Sequence variants of a minibinder against an N-acetyltransferase domain

The target is an N-acetyltransferase domain-containing protein from unclassified Acidobacteriota.

Target sequence: MHGLMKVNLRTVSFADEQFLFRLYASTRADELGAVFWSEEQLEAFLKMQFALQQHAHAAQHPQAEHQIILFDDVAAGAIRVNRTADEIHLVDIALLPEYRNAGIGSSLLKELLAEGERSGRTVSLQVLKTNRAIKLYERMGFSVAAEDGAYLRMEWRPGV

Starting binder sequence: RKLYEEPRFITIDGKRYFYSKGEFDGMTVYVYLSLDENGGWKKKLKIEPTPDNKDSPEVIEGKRKKIRMLLIDFVINLNAVQN

Computed backbone of the complex, before any changes:
């Protein structure tokens, strides 16, 4: 196990809510850096949006596994994966800024692909059409399976 | 008074929505989420000035557009794998 000896996963618990909110806020930092809102207004906006996202994911994928990504035993991010008999669906993945660009996300995604290969399941995700990660997903063997407005559904299939 | 309400289910004309409300920059933002027939989320937004908002109509429209652009999409996994 190379490149992942320091990366571990643990199940999200009630105690992780504040970490998950901080993680969510970090994913929105660039967009919100251009507004002139009070700190209170920014926090309220982020809390509203975070709550909506968490409820939407939980409602759409109630059986999904939700895990904290640990790097050297420190919470670095989170991942949500829904597994059915036919499919491994990556619902969401995020890392704090200081843990990006270190191969952590790619390594976790490669492990999902290895799981798909061993179990004969597709691996799928949805991504904004403007997301720079599309090229990475294509290099890993994903292809576009459908479009829905601003989003692409991408799939990887075992046994190619 | 809270600047946002915890999301909850509501029913309007027999259709269920996952609903939340918040106040930002002198604007009240209403979000209604519903599942479509394929199990995907649809988003409906209502963005109106608060009762005490004294901005001009042009400023209100600008704020409405900015808030609409900032509101969440529910399929985001940009930051971990992109790098």
């Amino acid at each position: 196990m190379h490149g992942l000896m320091k990366v571990n996963l643990r199940t999200v618990s009630f105690a992780d809510e504040q970490f998950l909110f901080r993680l969510y806020a970090s994913t929105r930092a660039d967009e919100l850096g251009a507004v002139f809102w009070s700190e209170e207004q920014l926090e309220a906006f982020l809390k509203m949006q975070f709550a909506l996202q968490q409820h939407a994911h939980a409602a759409q994928h109630p059986q999904a596994e939700h895990q904290i990504i640990l790097f050297d035993d420190v919470a670095a991010g989170a991942i949500r994966v829904n597994r059915t008999a036919d499919e491994i669906h990556l619902v969401d993945i995020a890392l704090l800024p200081e843990y990006r660009n270190a191969g952590i996300g790619s390594s976790l995604l490669k492990e999902l692909l290895a799981e798909g290969e061993r179990s004969g399941r597709t691996v799928s995700l949805q991504v904004l059409k403007t997301n720079r990660a599309i090229k990475l997903y294509e290099r890993m063997g994903f292809s576009v399976a459908a479009e829905d407005g601003a989003y692409l559904r991408m799939e990887w299939r075992p046994g190619v | 008074r809270k600047l946002y309400e915890e999301p909850r289910f509501i029913t309007i004309d027999g259709k269920r929505y996952f609903y939340s409300k918040g106040e930002f920059d002198g604007m009240t933002v209403y979000v209604y989420l519903s599942l479509d027939e394929n199990g995907g989320w649809k988003k409906k937004l209502k963005i109106e000035p608060t009762p005490d908002n004294k901005d001009s109509p042009e400023v209100i429209e600008g704020k409405r557009k900015k808030i609409r652009m900032l509101l969440i999409d529910f399929v985001i996994n940009l930051n971990a794998v992109q790098n």

All structures and binding effects here are computed rather than measured, so they may be mistaken.

Step 1 is G40L, in the binder's fourth strand. Predicted affinity for this variant drops sharply. The glycine only grazes target Q60, and with leucine the binder cannot be placed reliably, so there are no new contacts to explain the drop. The starting design remains the parent sequence, the best so far and the basis for the next replacement.

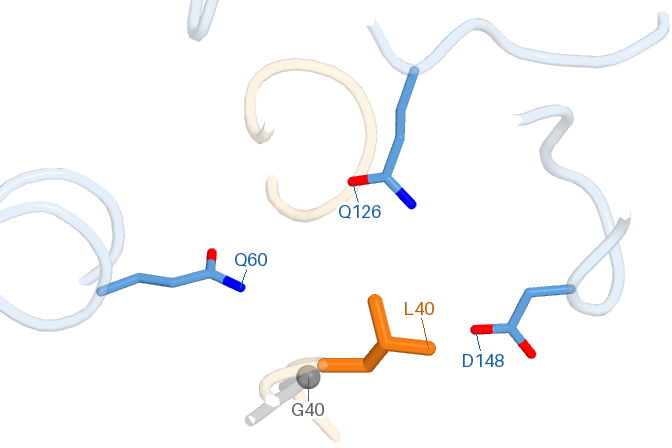
G40L laid onto the parent's pose near target Q60, Q126 and D148, with the old residue in gray, the new one in orange and the target's residues in blue. Each close-up shows one of several predicted models, with close polar atoms joined by dashes; the text follows the consensus of the predictions, so the two can differ.

Step 2 is N77K, in the binder's helix. What happens to predicted binding is that it falls steeply. The asparagine rests against target D92, while the lysine variant has no dependable placement on the target. A positive charge beside an aspartate looks attractive, but the longer side chain may not fit there. The parent sequence keeps N77.

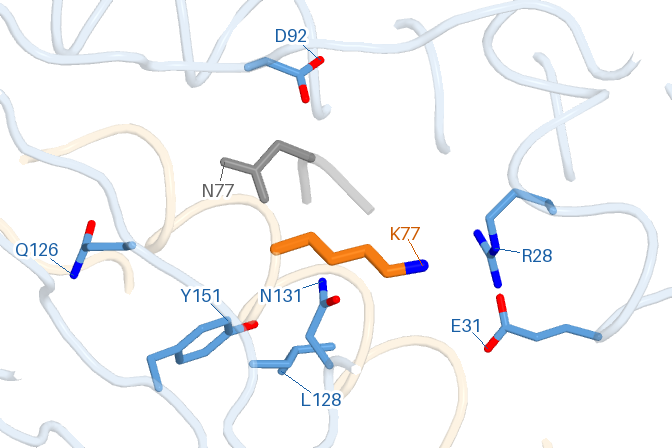
N77K laid onto the parent's pose, among target residues including R28, E31, D92 and Y151.

Step 3 is F18L, in the second strand. If this replacement is made, the binder is predicted to bind far better. Phenylalanine contacts target L52 and H55, and leucine keeps both and adds A56. Binder F9 and L35 also reach target A59 and Q60, respectively, although binder W41 loses its contact with A59 and its hydrogen bond to the A56 backbone. A smaller hydrophobic side chain probably lets the sheet settle better along this target helix. F18L enters the parent sequence.

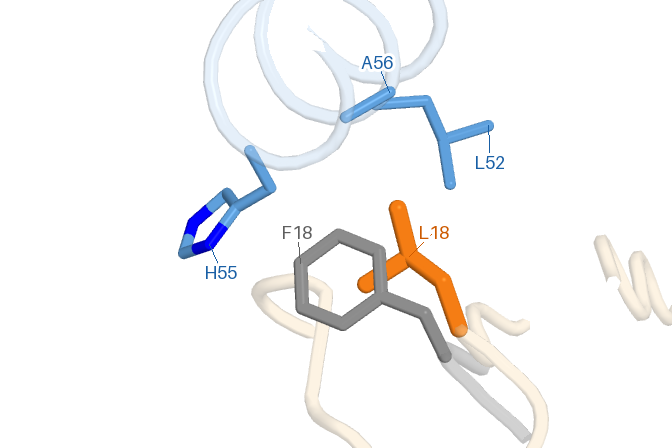
F18L with target L52, H55 and A56.

Step 4 is D73L, in the helix. I read the prediction as a gain for binding. Aspartate lies against target Y151, whereas leucine, in a shifted pose, lies against target E31. Leucine may suit the spot because it can cover the glutamate's carbon stem without bringing another negative charge. Binder E6, L70 and L78 gain contacts with target H55, E31 and Q53, respectively. In exchange, binder K42 loses a salt bridge to target D148, and L70 loses its contact with target W37 and its backbone hydrogen bond to R28. D73L is carried forward.

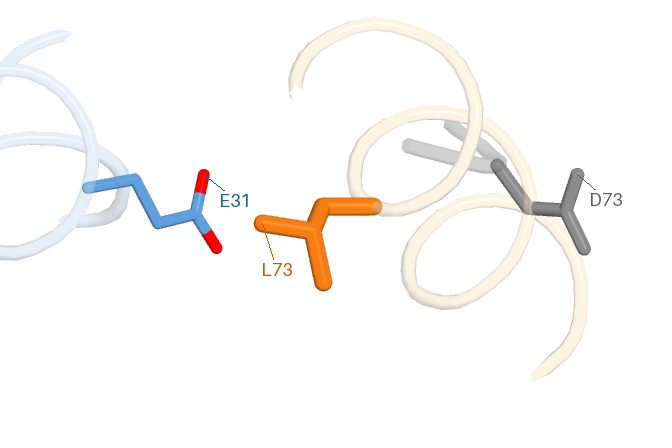
D73L beside target E31, with the old binder laid onto the new pose.

Step 5 is Y4R, in the N-terminal loop. The variant is expected to bind about as well as the parent sequence. Both side chains lie against target K47 and M48, so arginine's long stem seems able to stand in for the ring. Contacts lost elsewhere, including binder L3 with target E40, carry no evident cost. Y4 stays.

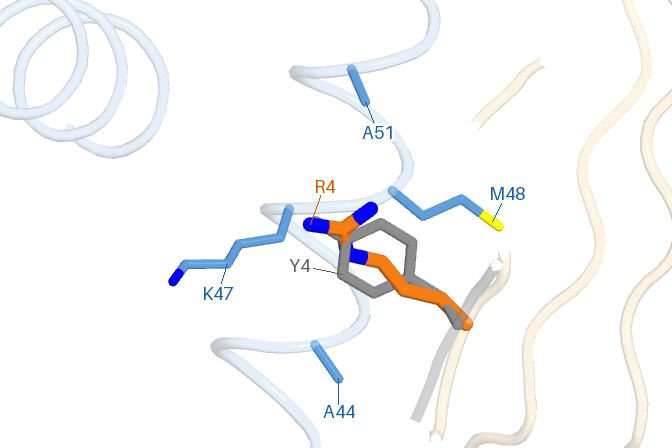
Y4R with target A44, K47, M48 and A51.

Step 6 is I67L, in the helix. In silico, it should leave affinity essentially unaltered. Isoleucine touches target W37, and leucine touches both W37 and F45. The two are alike in size and hydrophobicity, and either apparently serves this aromatic patch. The parent sequence retains I67.

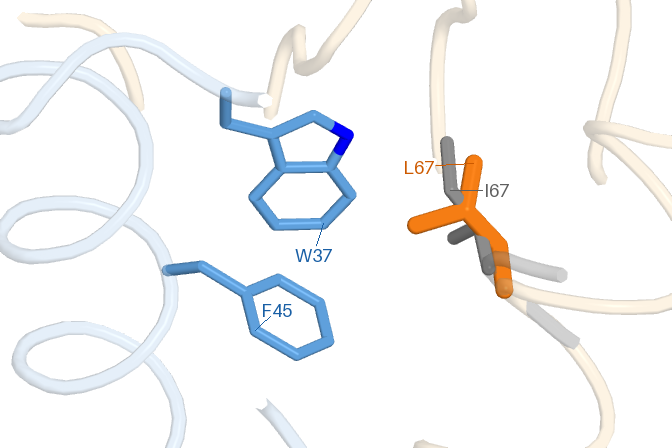
I67L with target W37 and F45.

Step 7 is S20T, in the second strand. Predicted affinity stays about the same. Serine and threonine both sit against target M48 and L52, which suggests that an extra methyl group fits but contributes little. The replacement is not kept.

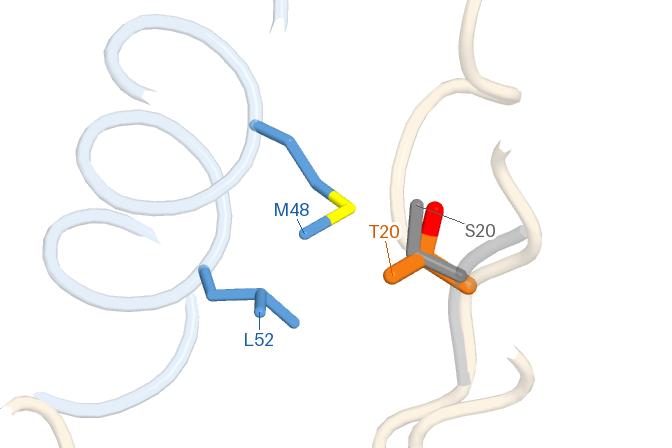
S20T with target M48 and L52.

Step 8 is K66Y, in the helix. Modelled binding more or less stays put. Lysine contacts target V35 and donates a hydrogen bond to the A34 backbone, while tyrosine keeps only the V35 contact. Elsewhere, binder R1 gains a salt bridge with target E40. The lost hydrogen bond may be worth little, or may be offset. K66 stays.

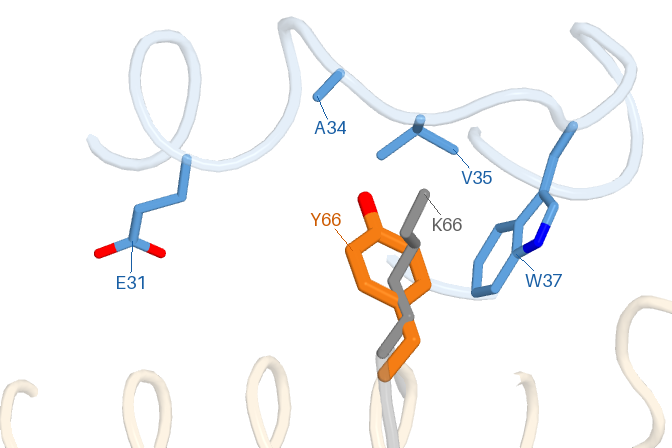
K66Y with target E31, A34, V35 and W37.

Step 9 is N83L, at the binder's C-terminus. With this replacement, the binder is predicted to bind worse. Asparagine brushes several target residues, including I93, A133 and Y137, and leucine only skims N101. The pose shifts, and binder I76, N77 and L78 lose their respective contacts with target L128, R28 and Q53. Those losses along the helix may matter more than the faint contacts at the terminus. The replacement is dropped.

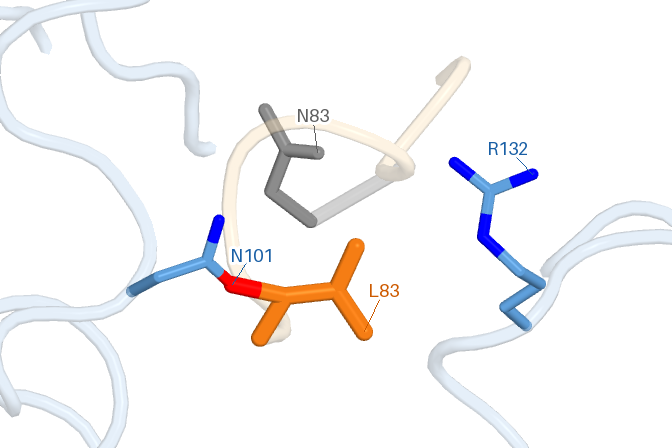
N83L near target N101 and R132, with the old binder laid onto the new pose.

Step 10 is L73R, in the helix. As I see the prediction, this is a loss for binding. Arginine keeps leucine's contact with target E31 and adds a salt bridge to it. However, the pose shifts, separating binder F74 from target Q53 and binder I76 from target L128. Leucine outperforms both aspartate and arginine, so the position seems to prefer a moderate nonpolar side chain to either charge. L73 stays.

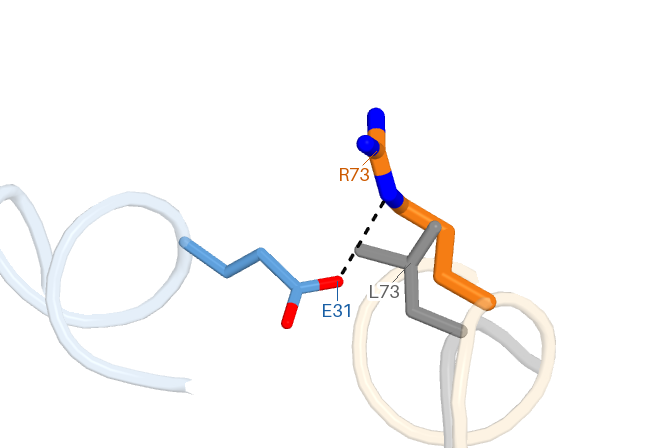
L73R with target E31.

Step 11 is F74A, at the next helix position. The variant is expected to fall short of the parent sequence in binding. The phenyl ring spans target Q49, L52 and Q53, while alanine reaches only Q49. The pose moves, and binder I76, N77 and L78 again lose contacts. The ring probably supplies a broad surface that holds the helix in position. F74 is retained.

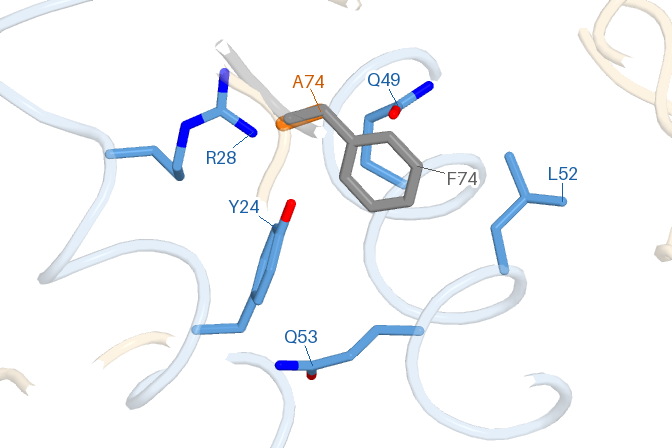
F74A with target Y24, R28, Q49, L52 and Q53.

Step 12 is A80G, in the C-terminal loop. By computation, it should make little difference to affinity. Alanine nestles against target V127 and Y151, and glycine has only a glancing contact with Q126. Meanwhile, binder N38 gains a contact with target D148. The methyl group appears dispensable, but removing it offers no advantage, and A80 stays.

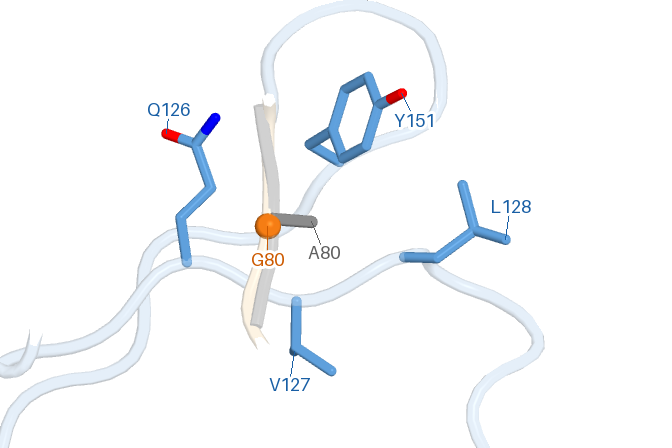
A80G with target Q126, V127, L128 and Y151.

Step 13 is F74T, back in the helix. Predicted affinity goes down. Where the ring covers target Q49, L52 and Q53, threonine scarcely reaches Q53 and Y151. The pose shifts, and binder L73, I76 and N77 lose contacts. As with alanine, a small side chain seems unable to fill the space left by the ring. The parent sequence is unchanged.

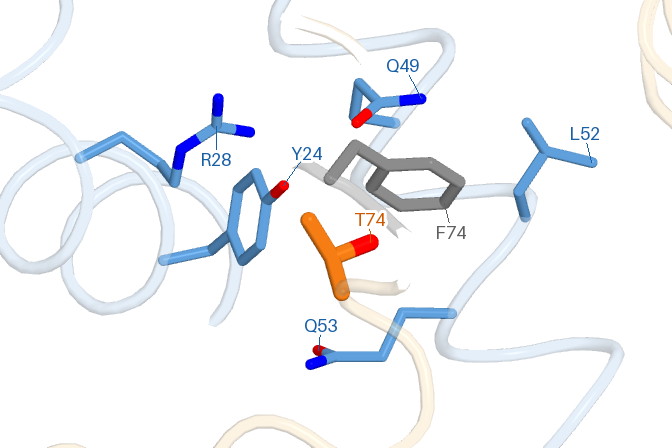
F74T with target Y24, R28, Q49, L52 and Q53.

Step 14 is L35F, in the third strand. What happens to modelled binding is that it weakens. Leucine touches target Q60, and phenylalanine touches A59 as well. Yet the pose shifts, and binder L73, I76 and N77 come away from target E31, L128 and R28, respectively. Extra bulk on the sheet may unseat the helix. L35 stays.

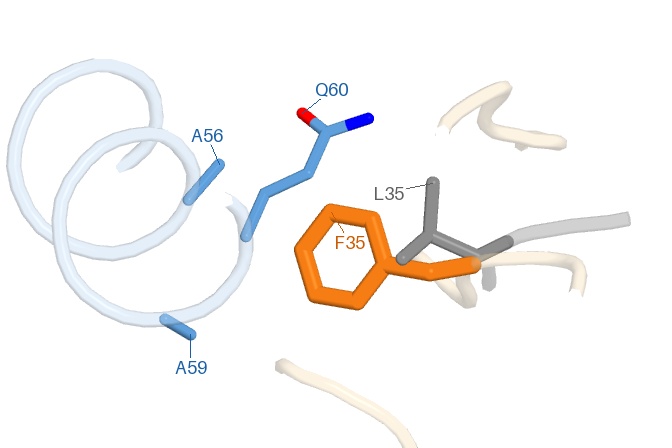
L35F with target A56, A59 and Q60.

Step 15 is G40L, now in a parent sequence carrying F18L and D73L. If it is made here, the binder is predicted to bind better. Glycine has no consistent target contact, while leucine reaches from the fourth strand to target D148 and Y151, and binder N38 gains a hydrogen bond to D148. The tyrosine ring is a plausible partner for a hydrophobic side chain. The contrast with step 1 suggests that the intervening replacements position the strand to accept leucine, though neither is tested alone with it. G40L is kept.

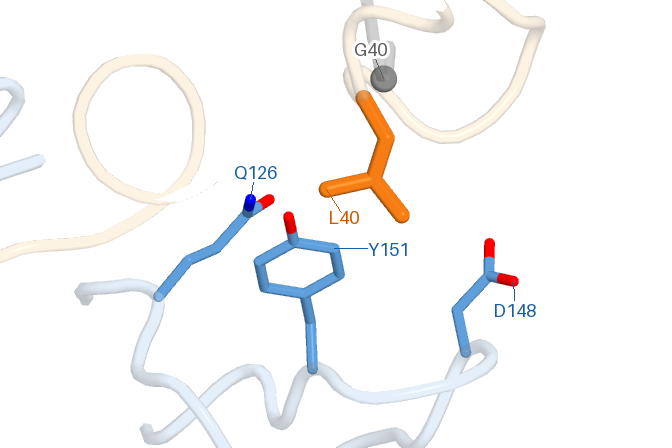
G40L with target Q126, D148 and Y151.

Step 16 is N83I, at the C-terminus. I take the prediction as a non-event for binding. Asparagine lightly brushes target N131, R132 and A133, whereas isoleucine rests on I93 and hydrogen-bonds through its backbone to Y137. The contacts do not explain why this brings no gain. The parent sequence also differs from that in step 9, which limits comparison with leucine. N83 stays.

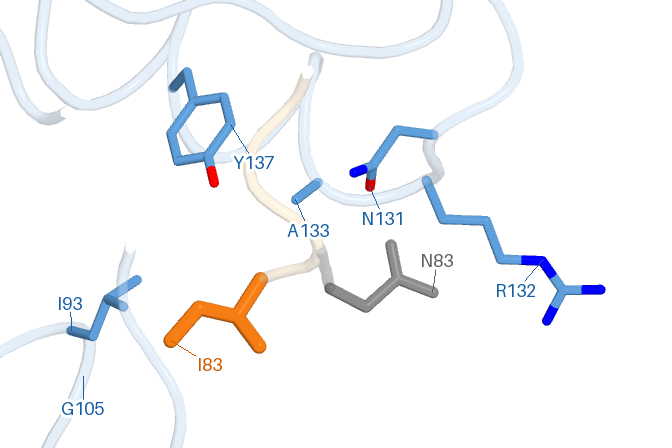
N83I with target I93, G105, N131, R132, A133 and Y137.

The best design overall carries F18L, G40L and D73L. It is predicted to bind far better than the start, and its interface is modelled with confidence.

Final binder sequence: RKLYEEPRFITIDGKRYLYSKGEFDGMTVYVYLSLDENGLWKKKLKIEPTPDNKDSPEVIEGKRKKIRMLLILFVINLNAVQN

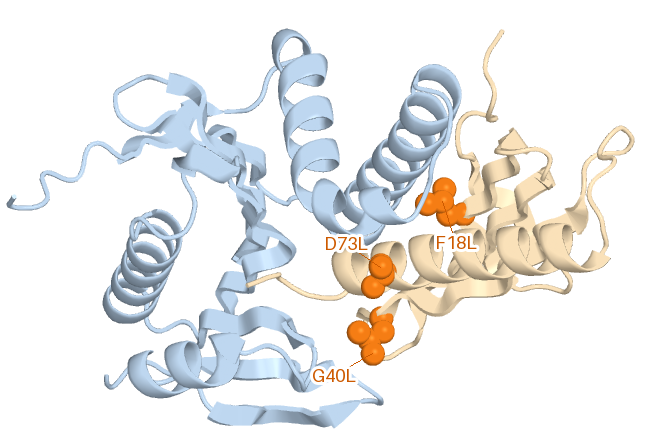
The whole final complex, with the target in pale blue, the binder in pale orange and the side chains from F18L, G40L and D73L as orange spheres.

The predictions favor a binder that covers the target helix from A44 to Q60 with well-sized, mostly hydrophobic side chains. On the binder's sheet, leucine is preferred to phenylalanine at both 18 and 35. On its helix, position 74 favors a large ring over alanine or threonine, and position 73 favors leucine against target E31. Leucine at 40 adds contact with target D148 and Y151, but helps only in the tested background containing L18 and L73. Binder F24, I67, L70 and L71 cover the target's W37 and F45 patch, and binder V81 pairs its backbone with that of target Q126, although of these only position 67 is varied.

Binder positions 4, 20, 66, 67 and 80 tolerate the replacements tried, and 83 tolerates isoleucine. The predictions disfavor lysine at 77, leucine at 83 and either charge tried at 73. More generally, they disfavor gaining a local contact, even a salt bridge, at the price of pulling the binder's helix away from target R28, Q53 or L128.